Tuning a minibinder against bacteriophage N4 adsorption protein B

This site posed a problem of mixed chemistry: a largely helical surface with exposed leucine, valine and methionine side chains alongside arginines, a glutamine and an aspartate. Covering such a surface strips water from greasy and polar groups alike. The target was bacteriophage N4 adsorption protein B from Aeoliella, possibly a single domain of it, and the binder had 74 residues. Every structure and binding effect here was computed, and none was measured.

Target sequence: MEFGFYLYQRGIITSEQLVEAQMLQSDSKLPLGVLAMESGKLDVRDVLSILRVQSDLPQDRFGDIAVELGLMTRRDLAELLLEQSDRRRRITECLVELDFMTQQQVDEELAAFRRDRERRGSGRVQRVVKKGSTPAEILQQAATR

Starting binder: MSDEETKEFVEEVIEEIREILQEPVSEEVLEYIAALIKYLIDKLAKRGMKELVEELKRLSKEVYKQIRKAREER

The predicted pose of the binder on its target:
Amino acid sequence: MEFGFYLYQRGIITSEQLVEAQMLQSDSKLPLGVLAMESGKLDVRDVLSILRVQSDLPQDRFGDIAVELGLMTRRDLAELLLEQSDRRRRITECLVELDFMTQQQVDEELAAFRRDRERRGSGRVQRVVKKGSTPAEILQQAATR
Amino acid sequence: MSDEETKEFVEEVIEEIREILQEPVSEEVLEYIAALIKYLIDKLAKRGMKELVEELKRLSKEVYKQIRKAREER
Repeated sequence: MEFGFYLYQRGIITSEQLVEAQMLQSDSKLPLGVLAMESGKLDVRDVLSILRVQSDLPQDRFGDIAVELGLMTRRDLAELLLEQSDRRRRITECLVELDFMTQQQVDEELAAFRRDRERRGSGRVQRVVKKGSTPAEILQQAATR
Repeated sequence: MSDEETKEFVEEVIEEIREILQEPVSEEVLEYIAALIKYLIDKLAKRGMKELVEELKRLSKEVYKQIRKAREER
């Protein structure tokens, strides 16, 4: 059970507040262009060149255009997609930004959630082997968005 | 890079963004442009370049209007 849904089931947030936080989480994902600039793989002019091509070819993805233009490699793209996944904002950060919860409330409820999960879960947490976690599968997943 | 060189560069970027926006563009492109503007605002605000920041904020508002319109039409 995800933490956002746990908060809803406990009556701490409403379903509308949960949906708004989930929408903010989706909208706040860092675009590949920003990550590429931060890592030094692209500069601002590179990003604009890619966006100009993408505006003419709306079915083509930013990362694929960047590779086709020779501005980065497929390895670079795979690394950026992994970083994008790692830096996705948590639902709790969105709830605090929207003033639906304070940081103190989040900390208290997260601790309670972890205790509840340990009580239901048996034994130690196992390392999760992610299905579809290869670079190619990550690229495919990002490309569908 | 000097403040004057940065100003010229950012003004070129703003003009290029406006050129892209002269024709309808996908929601995905709009979201990338909004994120690029936010990135520039953050960097320029840290350098105290208030006039450029205000111009970028106005451009960002225009982009978000288009994003909301595109989402309503889905």

In the starting model, binder helix 1 lay along target Val44, Arg45, Leu48 and Arg52. The following loop passed target Ser55 and Asp56, and helix 2 ran from target Gln54 toward Pro31 and Met37. Each design made swaps in the best binder so far, called the incumbent.

1. With tyrosine 64 swapped to histidine, the binder was predicted to bind about as before. Neither ring made a lasting target contact from this spot in helix 3, and the starting binder remained the incumbent.

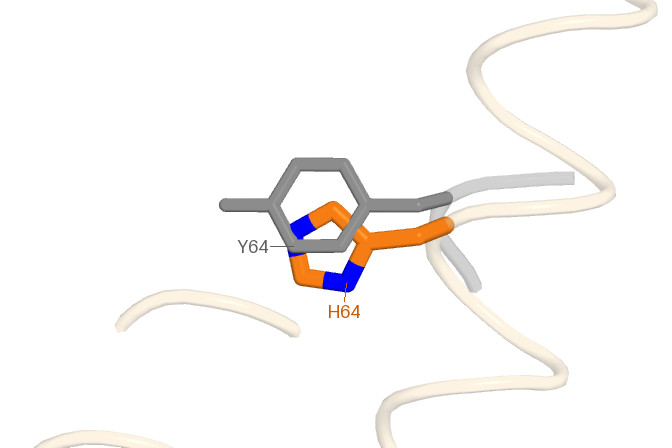
Tyrosine 64 (gray) to histidine (orange), with no target residue, blue in these close-ups, near enough to draw. In every panel, a dashed line is a polar contact in that particular model; the text counts only contacts that most of the models share.

2. Isoleucine 20 to leucine was predicted to roughly preserve affinity. Both isomers leaned from helix 1 against target Arg52, whose long stem offers a nonpolar surface, so the branching apparently mattered little. The swap was not kept.

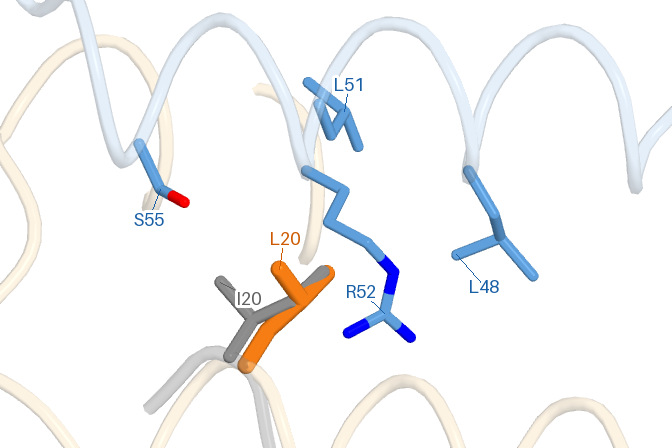
Isoleucine 20 to leucine, with target Leu48, Leu51, Arg52 and Ser55.

3. Arginine 71 to glutamine was modelled next and appeared to leave binding unaffected. This helix 3 position had no steady target partner with or without its charge, and the incumbent stood.

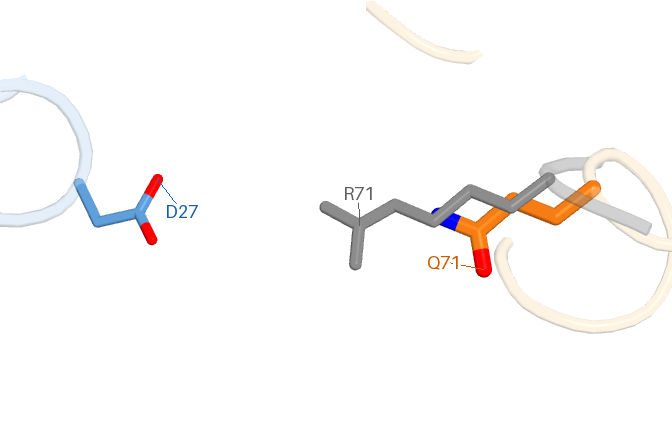
Arginine 71 to glutamine, with target Asp27.

4. The design carrying leucine 36 to phenylalanine and tyrosine 39 to phenylalanine fell far below the incumbent in predicted binding. On helix 2, Leu36 had nestled among target Met37, Val44 and Leu48, while Tyr39 rested on Met37. The variant could not be placed reliably, so its contacts were unknown. A rigid ring may have crowded position 36, but the lost hydroxyl at 39 could also have mattered.

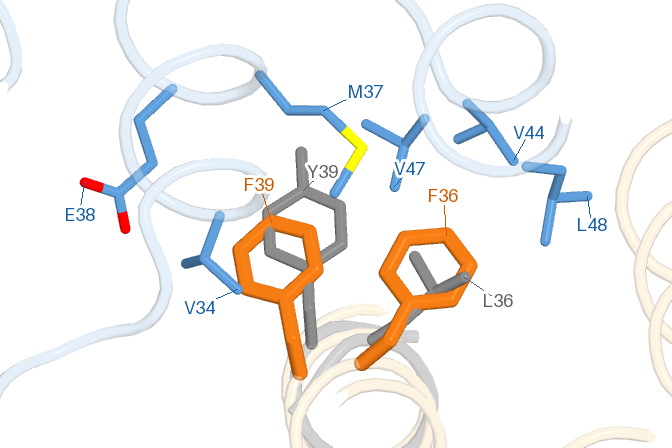
Leucine 36 and tyrosine 39 to phenylalanine, with target Met37, Val44, Val47 and Leu48.

5. Glutamate 23 to lysine with glutamate 28 to aspartate improved predicted binding. In the binder's loop, Glu23 had held a negative charge near target Asp56, and Lys23 replaced that repulsion with a salt bridge. In helix 2, the shorter Asp28 lost the hydrogen bond to target Gln54. The charge reversal seemed the likelier cause, though neither swap was tested alone. Both entered the new incumbent.

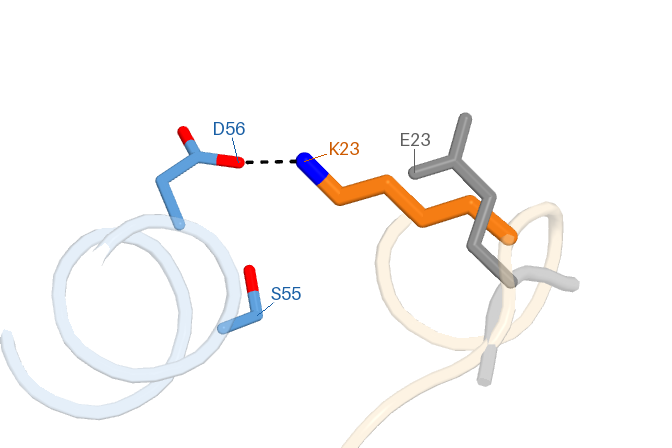
Glutamate 23 to lysine, with target Ser55 and Asp56.

6. The binder bearing isoleucine 20 to asparagine and tyrosine 39 to isoleucine was expected to engage the target far less tightly than the incumbent. Ile20 had lain against target Arg52, and Tyr39 against target Met37. Making one polar and the other shorter plausibly eroded the packing of both helices, but no trustworthy arrangement emerged to show this. Both swaps were dropped.

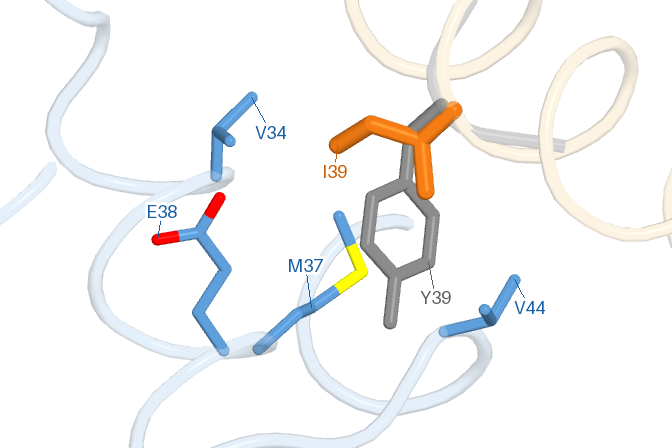
Tyrosine 39 to isoleucine, overlaid on the earlier design's pose, with target Val34, Met37, Glu38 and Val44.

7. Once lysine 38 to glutamine and tyrosine 64 to histidine were introduced, the binder was predicted to bind more tightly, and it became the incumbent. Neither position, in helices 2 and 3 respectively, touched the target steadily before or after, although binder Tyr32 gained contact with target Leu32. His64 alone had been neutral in the starting binder, which hinted at Gln38 or the combination. The contacts offered no clear explanation.

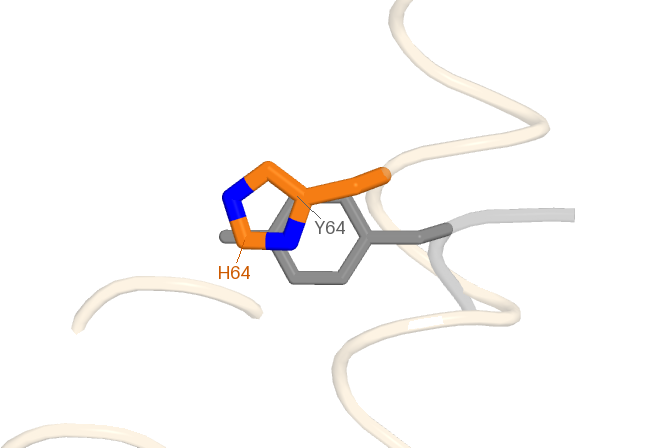
Tyrosine 64 to histidine, with no target residue close enough to show.

8. Phenylalanine 9 to tyrosine with valine 29 to tyrosine was predicted to reduce affinity sharply. Phe9, in helix 1, had covered target Val44 and Arg45. Tyr9 hydrogen-bonded to their backbone and lay against target Asp43 and Arg45. In helix 2, position 29 moved from target Gln54 to Leu51 and Ser55.

The binder shifted, gaining helix 2 contacts with target Gly33 and Val47. Meanwhile, Val13 lost target Leu48, Ile20 lost target Leu51, and Glu19 lost its salt bridge to target Arg52. The new hydrogen bonds apparently could not repay that disruption, and the incumbent stayed.

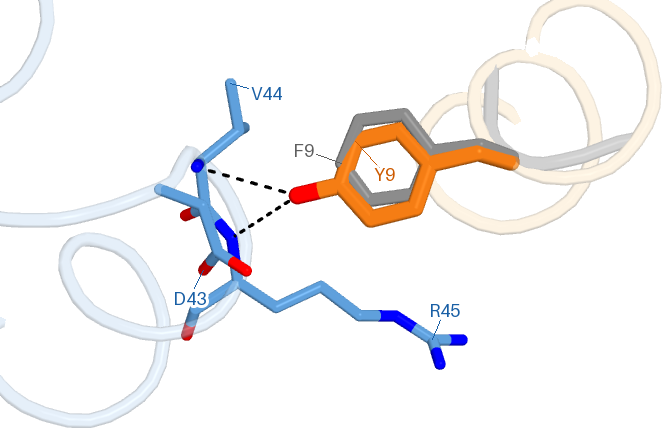
Phenylalanine 9 to tyrosine, the old binder overlaid on the new pose, with target Asp43, Val44 and Arg45.

9. Modelled together, phenylalanine 9 to tryptophan and glutamate 31 to serine appeared to impair binding. The larger ring kept target Val44 but lost Arg45, and binder Tyr32 slipped off target Leu32. Position 31, in helix 2, had no steady contact either way, making the tryptophan's fit the more plausible cause. Neither swap was kept.

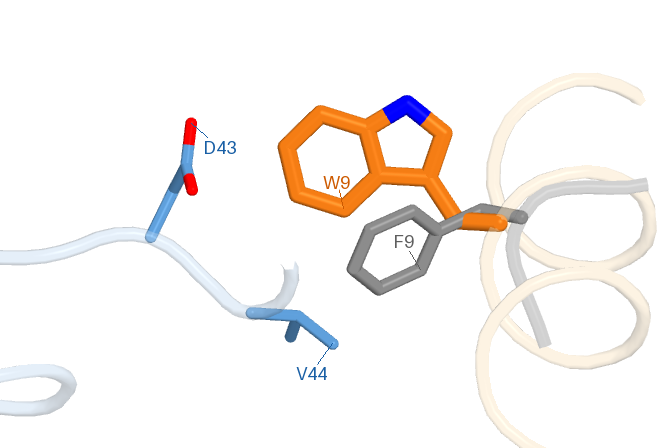
Phenylalanine 9 to tryptophan, the old binder overlaid on the new pose, with target Asp43 and Val44.

10. The design carrying only phenylalanine 9 to glutamate underperformed the incumbent in predicted binding. An acid might seem a natural partner for target Arg45, yet Glu9 made no lasting contact. Binder Tyr39 picked up target Val44, which apparently did not make up for the ring's lost cover over Val44 and Arg45. Phe9 stayed.

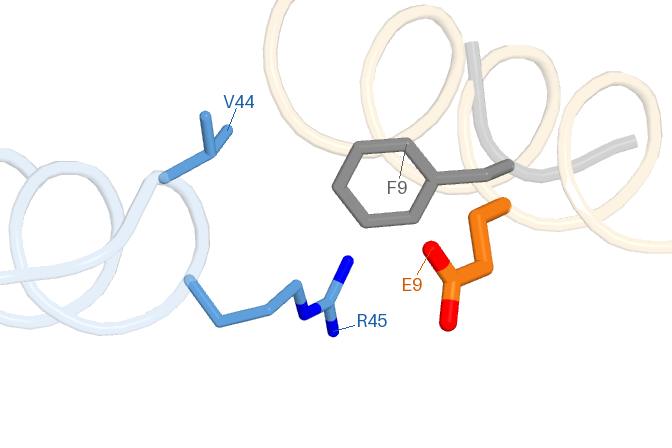
Phenylalanine 9 to glutamate, with target Val44 and Arg45.

11. Tyrosine 32 to glutamine improved computed binding. From helix 2, the tyrosine had touched target Pro31, Leu32, Gly33, Leu51 and Phe62. Glutamine gave up Leu32, stayed against Pro31, Leu51 and Phe62, and hydrogen-bonded to the Gly33 backbone. Binder Asp28 also gained a hydrogen bond to target Gln54. The flexible glutamine probably satisfied a partly covered backbone group while preserving most of the packing. This design became the incumbent.

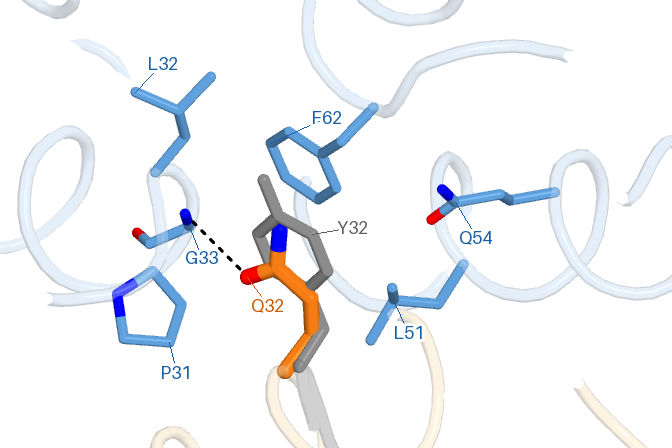
Tyrosine 32 to glutamine, with target Pro31, Leu32, Gly33, Leu51, Gln54 and Phe62.

12. The binder bearing valine 29 to threonine was expected to engage the target about as tightly as the incumbent. Threonine, similar in shape, exchanged packing against target Gln54 for a hydrogen bond to it. That bond may only have repaid the cost of taking the hydroxyl out of water. Val29 stayed.

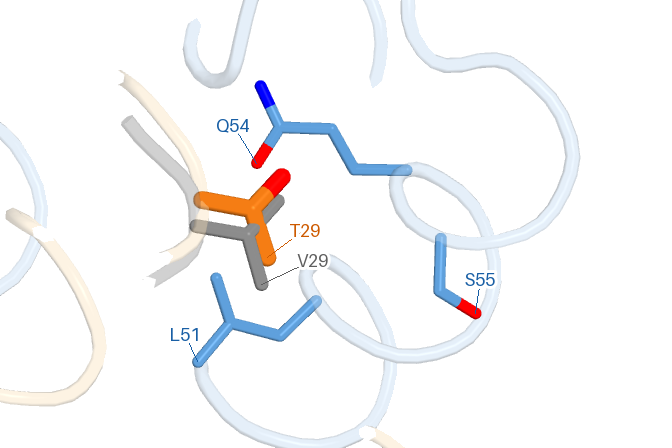
Valine 29 to threonine, with target Leu51, Gln54 and Ser55.

13. With valine 29 to serine and leucine 36 to glutamate, the binder was predicted to bind far more loosely. Ser29 hydrogen-bonded to target Gln54, while Glu36 kept target Met37 but traded Val44 and Leu48 for Val47. Binder Ile17 reached target Leu48, but Lys23 lost target Ser55 and Asp28 lost its bond to Gln54. A charge on the hydrophobic patch was the likely main cost, though serine may have contributed. Both were discarded.

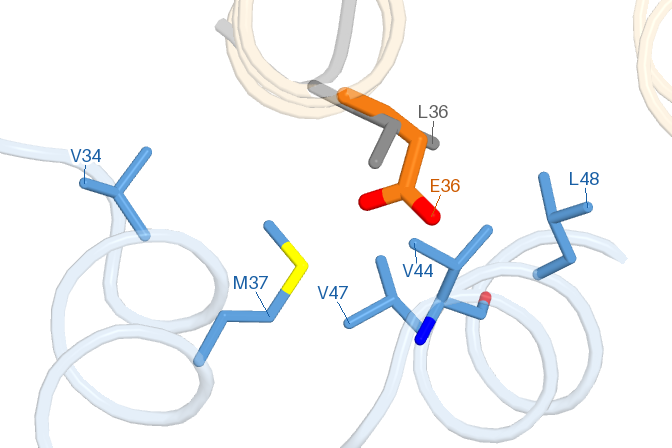
Leucine 36 to glutamate, with target Met37, Val44, Val47 and Leu48.

14. Glutamate 72 to alanine was predicted to leave affinity about level. Neither residue engaged the target steadily from helix 3, and the incumbent was unchanged.

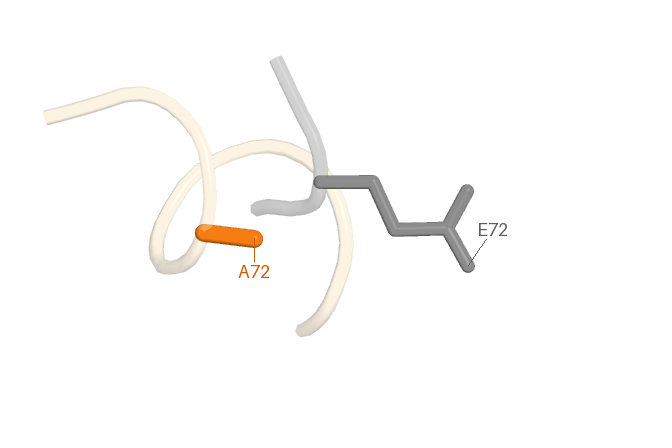
Glutamate 72 to alanine, with no target residue within drawing range.

15. Glutamate 31 to isoleucine, when modelled, appeared to make little difference to binding. The glutamate had only grazed target Pro31, and isoleucine merely brushed target Pro31, Arg89 and Glu97, probably burying too little surface to matter. Glu31 stayed.

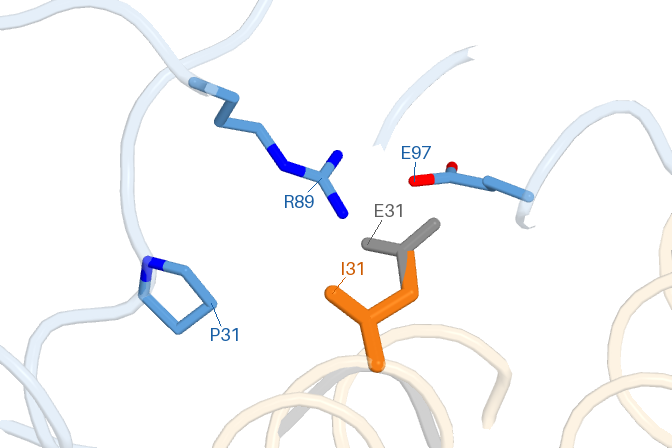
Glutamate 31 to isoleucine, the old binder overlaid on the new pose, with target Pro31, Arg89 and Glu97.

16. The design carrying leucine 36 to glutamine trailed the incumbent in predicted binding. Gln36 touched target Met37 and Val47 but let go of Val44 and Leu48. Binder Phe9 also lost Val44, while binder Ile17 gained Leu48. This lone swap suggested that even an uncharged polar group suited the patch poorly, and Leu36 stayed.

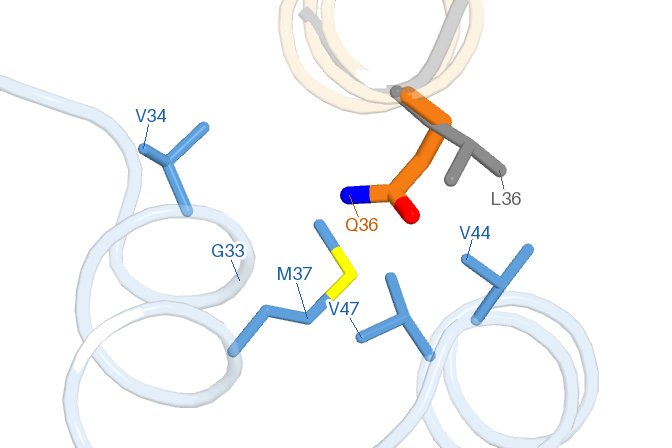
Leucine 36 to glutamine, the old binder overlaid on the new pose, with target Met37, Val44 and Val47.

17. Glutamate 16 to glutamine with glutamate 19 to aspartate had essentially no effect on predicted binding. Both helix 1 glutamates had formed salt bridges with target Arg52. Gln16 retained only the packing against target Leu48, and Asp19 scarcely reached the arginine. Those bridges may have been worth little because water competed for the charges. The incumbent stood.

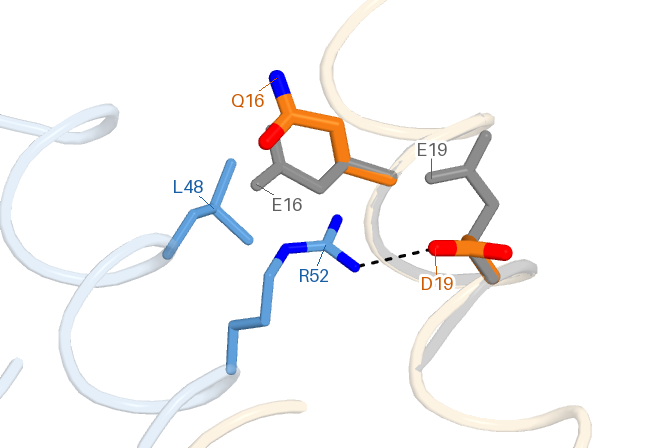
Glutamate 16 to glutamine and glutamate 19 to aspartate, the old binder overlaid on the new pose, with target Leu48 and Arg52.

The best overall was design 11, predicted to bind far better than the start. It carried the new residues Lys23, Asp28, Gln32, Gln38 and His64, and its interface was modelled with confidence.

Final binder: MSDEETKEFVEEVIEEIREILQKPVSEDVLEQIAALIQYLIDKLAKRGMKELVEELKRLSKEVHKQIRKAREER

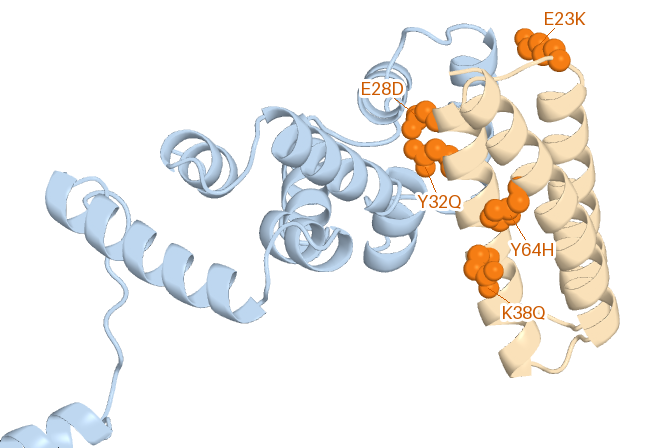
The final complex, with the target pale blue, the binder pale orange and the changed side chains as orange spheres.

The predictions favored a hydrophobic anchor, with binder Phe9 over target Val44 and Arg45, and binder Leu36 among target Met37, Val44 and Leu48. Binder Val13, Ile20 and Tyr39 extended that packing, and leucine served equally at 20. They also favored glutamine at binder position 32, reaching the target Gly33 backbone, and lysine at 23 opposite target Asp56, tested only alongside Asp28. Binder Gln38 and His64 helped as a pair for unclear reasons, position 29 accepted valine or threonine, and the salt bridges to target Arg52 looked dispensable.

In the binder, the predictions argued against glutamate at 9 and polar side chains at 36. Less firmly, since these came from paired swaps, they disfavored larger rings at 9, aromatics at 29 or 36, asparagine at 20, an acid at 23 and replacing Tyr39.